# Editing a nanobody against ribosomal protein L7A

The target was large subunit ribosomal protein L7A from Eubacteriaceae, or possibly one domain of it, and the binder was a nanobody (VHH).

Target sequence: MLNKLGCSKNRVVGFKQTRKAIQEGRAKVVFLAKDVEKNLLEKIEELCKINNVELIYITTMKELGKACNIDVKAACAALIYDK

Starting nanobody: QVQLQESGGGLVQAGGSLRLSCAASGSISSKEAVGWYRQAPGKQREFVAISHKDLEISAGSVKGRFTISRDNAKNTVYLQMNSLEPEDTAVYYCNVQKGRDSYWGQGTQVTVSA

Computed backbone of the complex, before any changes:
Amino acid sequence: MLNKLGCSKNRVVGFKQTRKAIQEGRAKVVFLAKDVEKNLLEKIEELCKINNVELIYITTMKELGKACNIDVKAACAALIYDK
Amino acid sequence: QVQLQESGGGLVQAGGSLRLSCAASGSISSKEAVGWYRQAPGKQREFVAISHKDLEISAGSVKGRFTISRDNAKNTVYLQMNSLEPEDTAVYYCNVQKGRDSYWGQGTQVTVSA
């Protein structure tokens, strides 16, 4: 089954929720917008590296927001494992 | 150092299908994310689909109508577009990510008539 970033049941959005999912081992893959602030970019990259989580870049926060089916920009998001 | 060339666009009636191809000049490994984006007139470019290893993800707006696939032996990425709607009219761009670097094709026009 394809995982869908636009389905809220299968993902979290935003820095705090993404960090929590990574640290708790719930993040299957993380999406990171390339136009975020450099410090935020580096924090998510380091979290993914330390926790062996796959990281995929999306060009902009606006595009990632659209991929998540939300009306606002998104800096990062994670697909989460099924229960 | 990857050059990308899209093909397969054209004019199609609503409800029809098209298959886009994206040929890469350099090797694309299974570890690199490949994808499709589109830009409609007067709109910003939007994400359509990404393939990374055995993971395939599509935008909600394509409602499972579009399928991305790849043939690493041919260095080619595909987008199968079914049940096309006039709202799918856009220039479609192929994208390959190597780390933080993005490589883009020149785009192929898809026009869906009512």

The target site combined an N-terminal loop (M1 to G6), strands bearing hydrophobic residues (V29, F31, I56, L79), and a helix running through K62 to A67. Neighbouring loops supplied the polar K34, E54 and T59.

Every structure and binding outcome described here was computed, not measured. Residues are numbered sequentially along each chain, without an antibody numbering scheme, and from here on belong to the binder unless assigned to the target.

## Trial 1: S102D

S102D, in CDR3, improved predicted binding over the starting nanobody and became the current lead. The start could not be placed reliably on the target, whereas D102 formed a salt bridge with target K34. That charge pair probably helped anchor the loop.

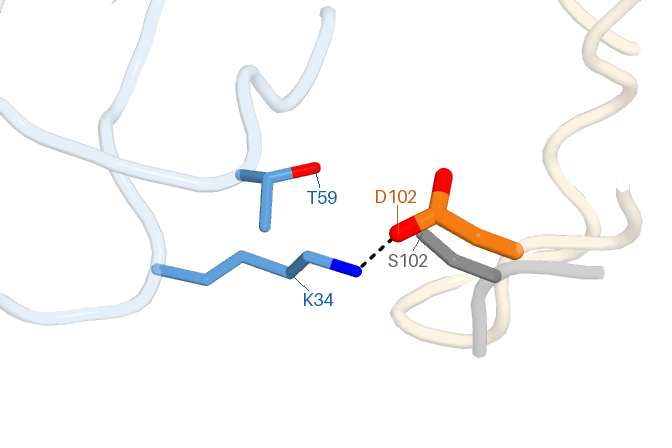
S102D near target K34 and T59, with the old side chain in gray, the new one in orange and target residues in blue. Dashes in these pictures mark polar contacts in a single prediction; the text follows the consensus of the predictions, so the two can differ.

## Trial 2: Q97L/D102F

Predicted affinity was lower with the CDR3 edits Q97L/D102F. Q97 had rested against target Y57 and hydrogen-bonded to its backbone, while D102 had paired with target K34. Neither hydrophobic replacement could supply those polar bonds, which may explain why no reliable binding arrangement emerged.

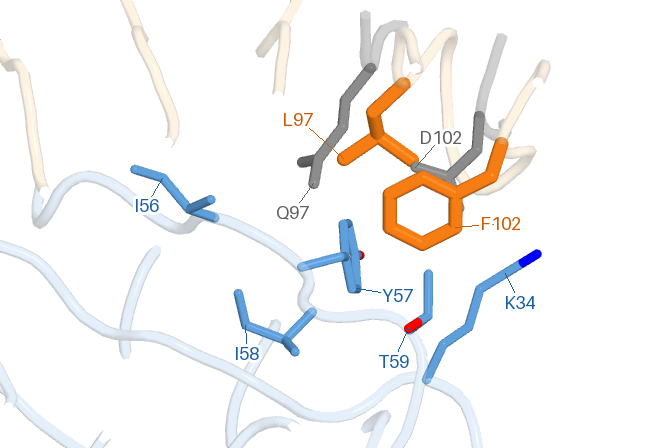
Q97L/D102F with target K34 and I56 to T59.

## Trial 3: S58I

S58I, in CDR2, was predicted to be damaging. S58 had made main-chain hydrogen bonds with target N3 and L5, but isoleucine only grazed N3. A59 and G60 also lost hold of target A67, suggesting that the branched side chain displaced the surrounding segment.

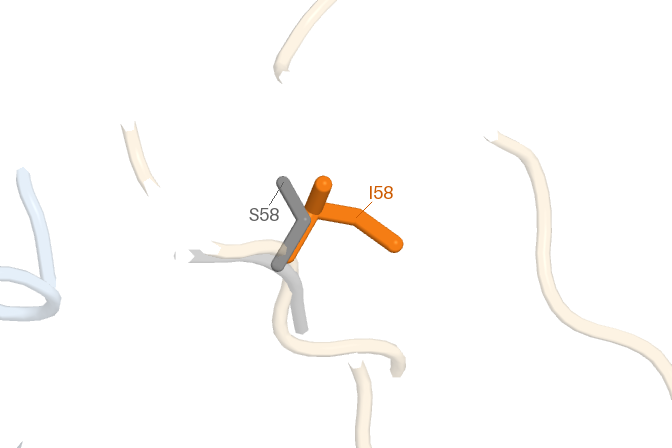
S58I, with the previous binder superimposed on the new pose.

## Trial 4: I57Y/S58Y

The I57Y/S58Y variant was expected to be a weaker binder than the current lead. Y57 kept the contacts with target N3, F31 and L79 and added target V29 and I56. Y58, however, merely brushed the target's N-terminal loop, and its backbone pairing was gone. Broader packing apparently did not compensate.

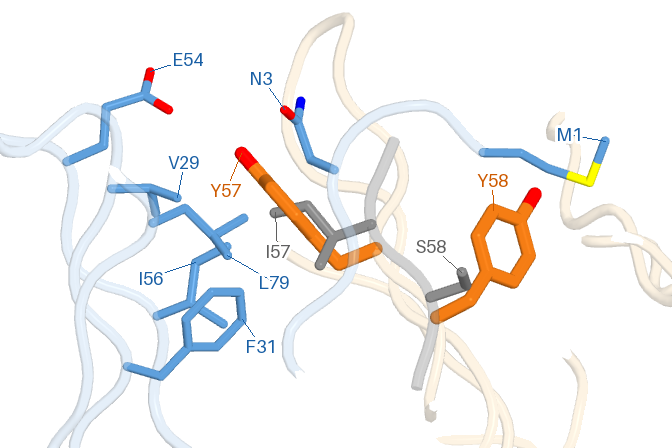
I57Y/S58Y among target N3, V29, F31, I56 and L79.

## Trial 5: L55Y/I57L

L55Y/I57L, both in CDR2, reduced predicted binding. Y55 reached beyond target K28 and V29 to M1 and E54, while L57 exchanged target L79 for L5. Although Y37 gained a hydrogen bond to target T59, H52 lost its bond to target E54 and S58 lost its backbone pairing. Neither edit could be blamed individually.

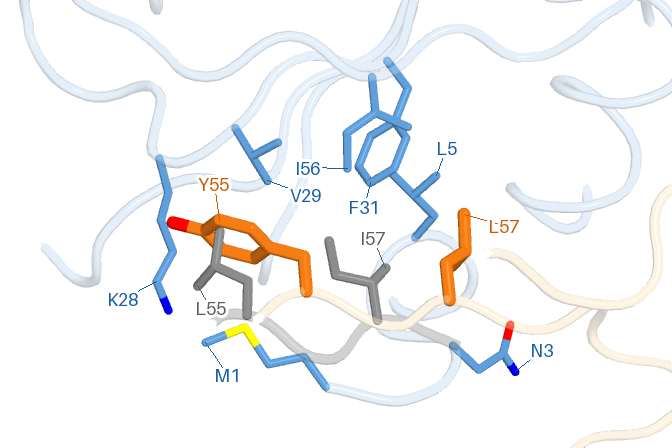
L55Y/I57L beside target M1, L5, K28, V29 and F31.

## Trial 6: H52F/D102Y

With H52F/D102Y, predicted affinity was far lower. The aromatic replacements removed the hydrogen bond from CDR2 residue H52 to target E54 and the salt bridge from D102 to target K34. The complex could no longer be modelled with confidence, plausibly because both loops had lost a polar anchor.

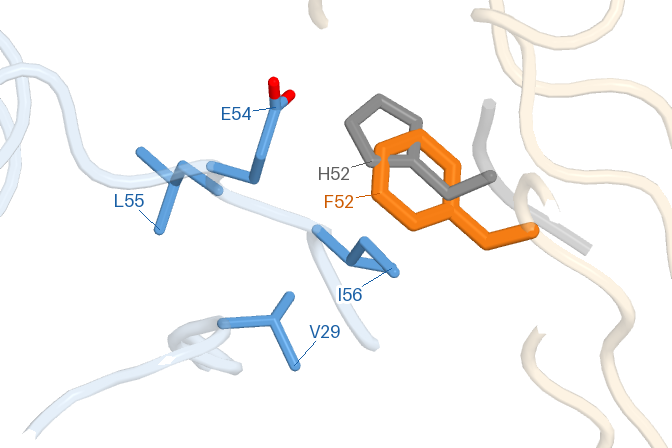
H52F with target V29, E54, L55 and I56.

## Trial 7: S58Y/D102E

Predicted binding was reduced by S58Y/D102E. Glutamate preserved the salt bridge with target K34, but Y58 leaned on target L2 instead of pairing with the backbone of target N3 and L5. Position 58 was thus the likelier cause, though the edits were not separated.

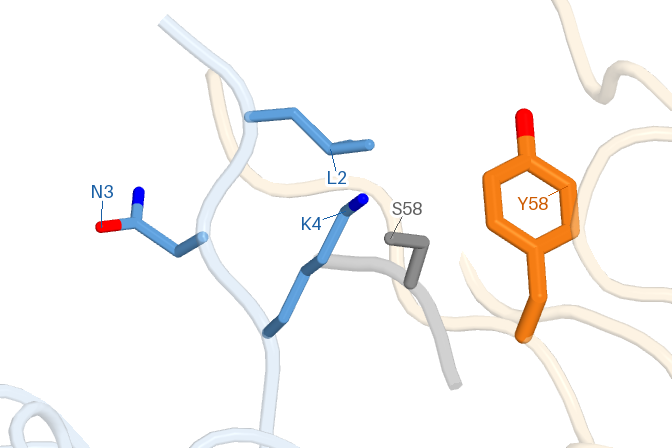
S58Y next to target L2, N3 and K4.

## Trial 8: E56L

E56L, in CDR2, was predicted to be advantageous and joined S102D in the current lead. E56 had held target N3 through its main chain. Leucine kept those hydrogen bonds and added packing against target L2, although I57 lost contact with target N3. A nonpolar side chain probably suited the neighbouring leucine better than a carboxylate did.

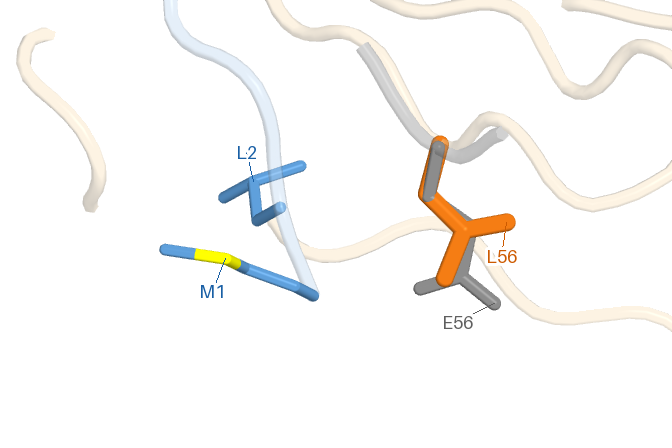
E56L alongside target M1 and L2.

## Trial 9: A59L

A59L, also in CDR2, sharply lowered predicted affinity. Alanine had nestled against target A67, which leucine scarcely contacted. S58 lost its backbone bond with target N3, and framework R45 its hydrogen bond to target T59. The space beside the helix was probably too tight for leucine.

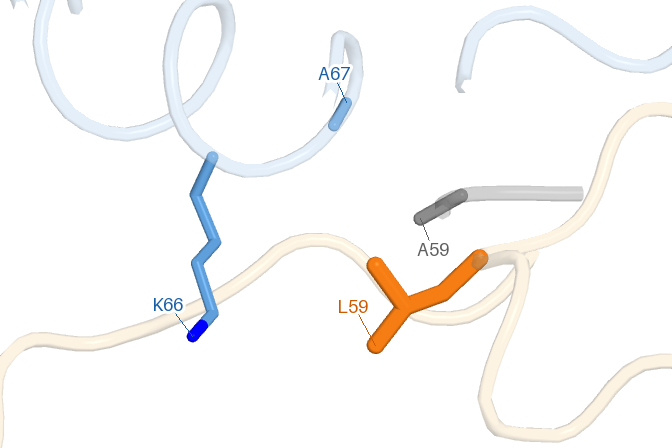
A59L near target K66 and A67.

## Trial 10: S58I

On the lead now carrying E56L, S58I was predicted to be severely damaging. Serine's packing against target L2 and backbone bonds with target N3 and L5 gave way to glancing contacts. D54 and L56 gained backbone bonds with target M1, but these were apparently a poor substitute.

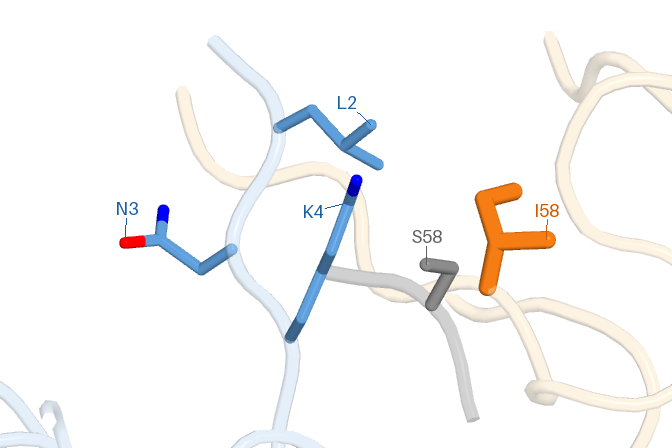
S58I with target L2, N3 and K4.

## Trial 11: H52F/S58I

H52F/S58I was expected to give a much weaker binder. F52 lay against target V29, E54 and I56 without histidine's hydrogen bond. I58 still bonded to target N3 through its main chain, but the backbone-to-backbone pairing disappeared. Framework contacts with target T59, K62 and E63 were lost too.

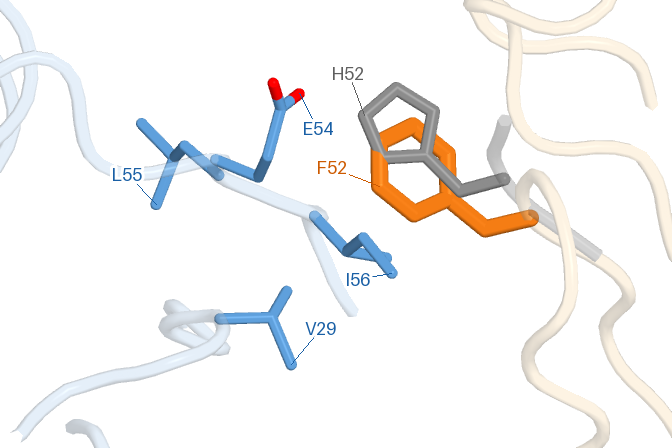
H52F beside target V29, E54, L55 and I56.

## Trial 12: H52F/L55I

Predicted binding was greatly reduced with H52F/L55I. F52 again offered target E54 no hydrogen bond, and I55 retained target V29 while losing target K28. Framework F47 also came away from target I58. This pair alone could not show how much each edit cost.

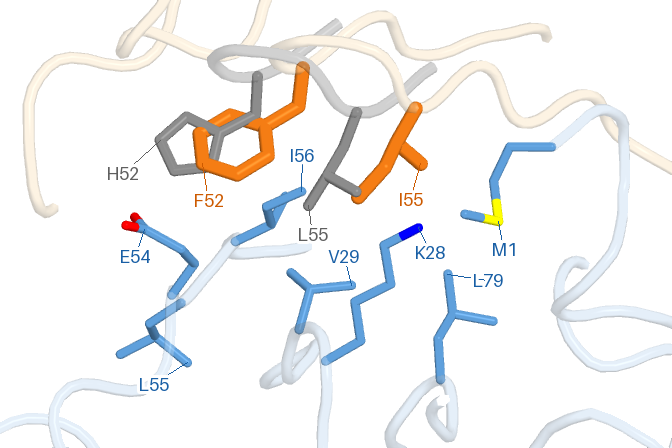
H52F/L55I among target K28, V29, E54 and I56.

## Trial 13: H52F

H52F by itself gave far lower predicted affinity. Phenylalanine packed against target E54 and I56 as histidine had, but could not hydrogen-bond to the carboxylate. Contacts from R45 to target T59 and from L55 to target K28 also vanished. This single edit sufficed for a large loss, suggesting that the polar bond helped position the wider interface.

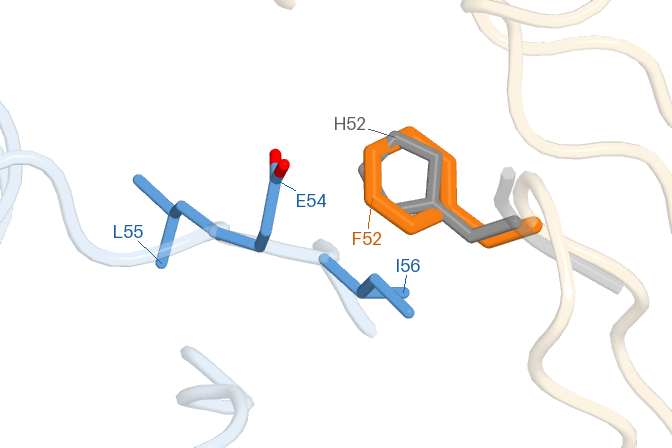
H52F next to target E54, L55 and I56.

## Trial 14: L55I/S58I

The combination L55I/S58I was predicted to be highly damaging. I55 no longer reached target K28, and I58 again gave up the backbone pairing with target N3 and L5. Because S58I alone had caused a large drop, the effect of L55I remained uncertain.

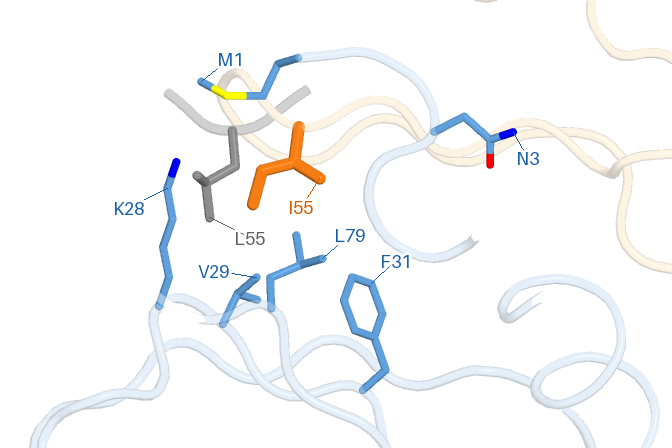
L55I with target M1, K28, V29 and F31.

## Trial 15: V34M/I57V

Predicted affinity was much higher with V34M/I57V, and both edits entered the current lead. The smaller V57 kept target F31 and L79 and regained target N3. Position 34, in CDR1, had no persistent target contact before or after. Framework Y37 gained hydrogen bonds to the side chain and backbone of target T59. A closer fit at 57 or altered internal packing at 34 might have been responsible, but neither edit was tested alone.

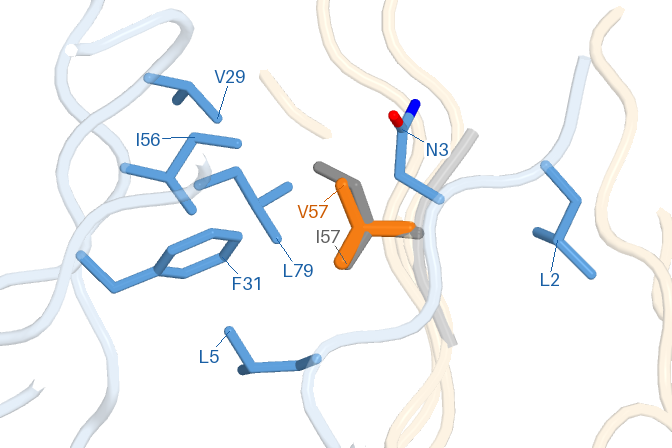
I57V among target N3, L5, V29, F31 and L79.

## Trial 16: L56T

L56T lowered predicted affinity relative to the current lead. Threonine preserved the main-chain bonds to target N3 and added a hydrogen bond to the backbone of target M1, but gave up packing against target L2. As the earlier glutamate had also suggested, hydrophobic contact seemed more valuable here than a polar group.

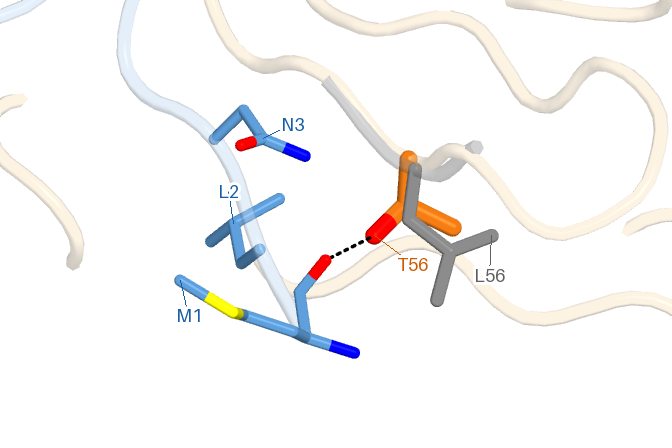
L56T beside target M1, L2 and N3.

## Trial 17: H52R

H52R was predicted to be tolerated, with no clear gain, and was not carried forward. Arginine stayed against target I56, replaced the hydrogen bond to target E54 with a salt bridge, and bonded to the backbone of target L55. Unlike phenylalanine, it gave the carboxylate a polar partner, which appeared to be the main requirement.

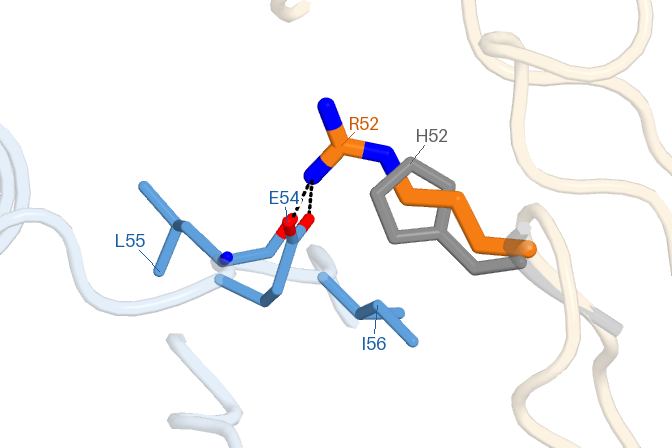
H52R near target E54, L55 and I56.

## Trial 18: G99K

G99K, in CDR3, left predicted binding essentially unchanged, and the current lead was retained. Glycine and lysine both only skimmed target Y57, so the added charge probably found little to engage.

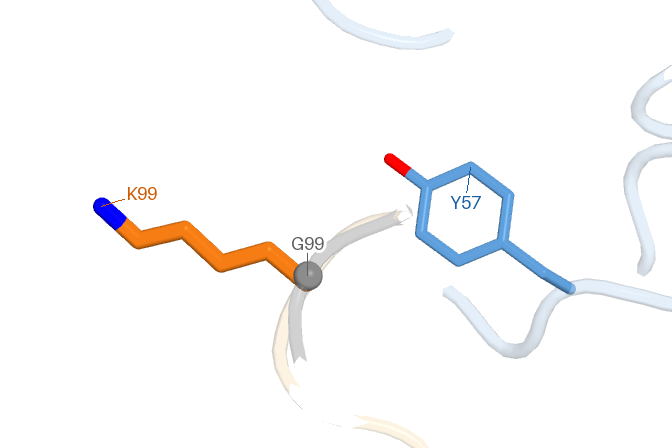
G99K with target Y57.

## The final design

The best design carried V34M/E56L/I57V/S102D. It was expected to be a far stronger binder than the start, and its interface was modelled with confidence.

Final nanobody: QVQLQESGGGLVQAGGSLRLSCAASGSISSKEAMGWYRQAPGKQREFVAISHKDLLVSAGSVKGRFTISRDNAKNTVYLQMNSLEPEDTAVYYCNVQKGRDDYWGQGTQVTVSA

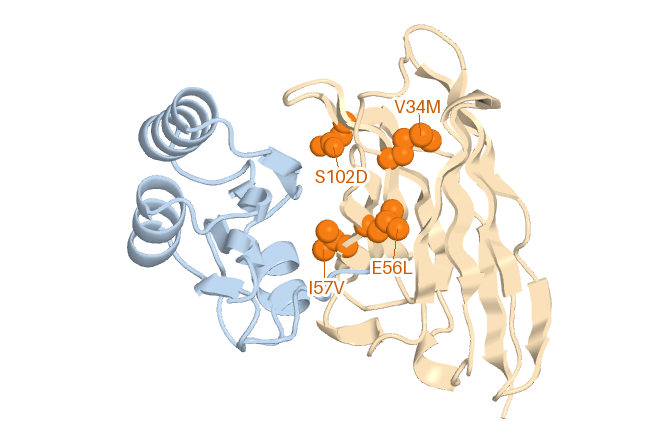
The whole final complex, with the target in pale blue, the binder in pale orange and side chains that differ from the start as orange spheres.

## What this target wants from a binder

The predictions favored a CDR2 whose backbone paired with the target's N-terminal loop through positions 56 and 58. Leucine suited position 56, against target L2, and valine fitted at 57, against target F31 and L79, at least in company with M34. Small residues were preferred at 58 and 59, where serine and alanine apparently allowed a close approach.

Around this core, the models favored histidine or arginine at 52 for target E54, and an acidic residue at 102, with aspartate best supported, for target K34. Further contacts came from L55 at target K28 and V29, Q97 at target Y57, and salt bridges from K53 and R100 to target E54 and E45, respectively. Framework Y37, R45 and F47 engaged the target stretch from I58 to A67.

The changes to avoid, on these predictions, were bulk at 58 or 59, a polar side chain at 56, and phenylalanine at 52. Aromatic residues at 102 also fared poorly, though only paired edits tested them. Extra side-chain packing did not rescue predicted binding in any variant that lost the backbone pairing at 58 or the polar bond from 52 to target E54.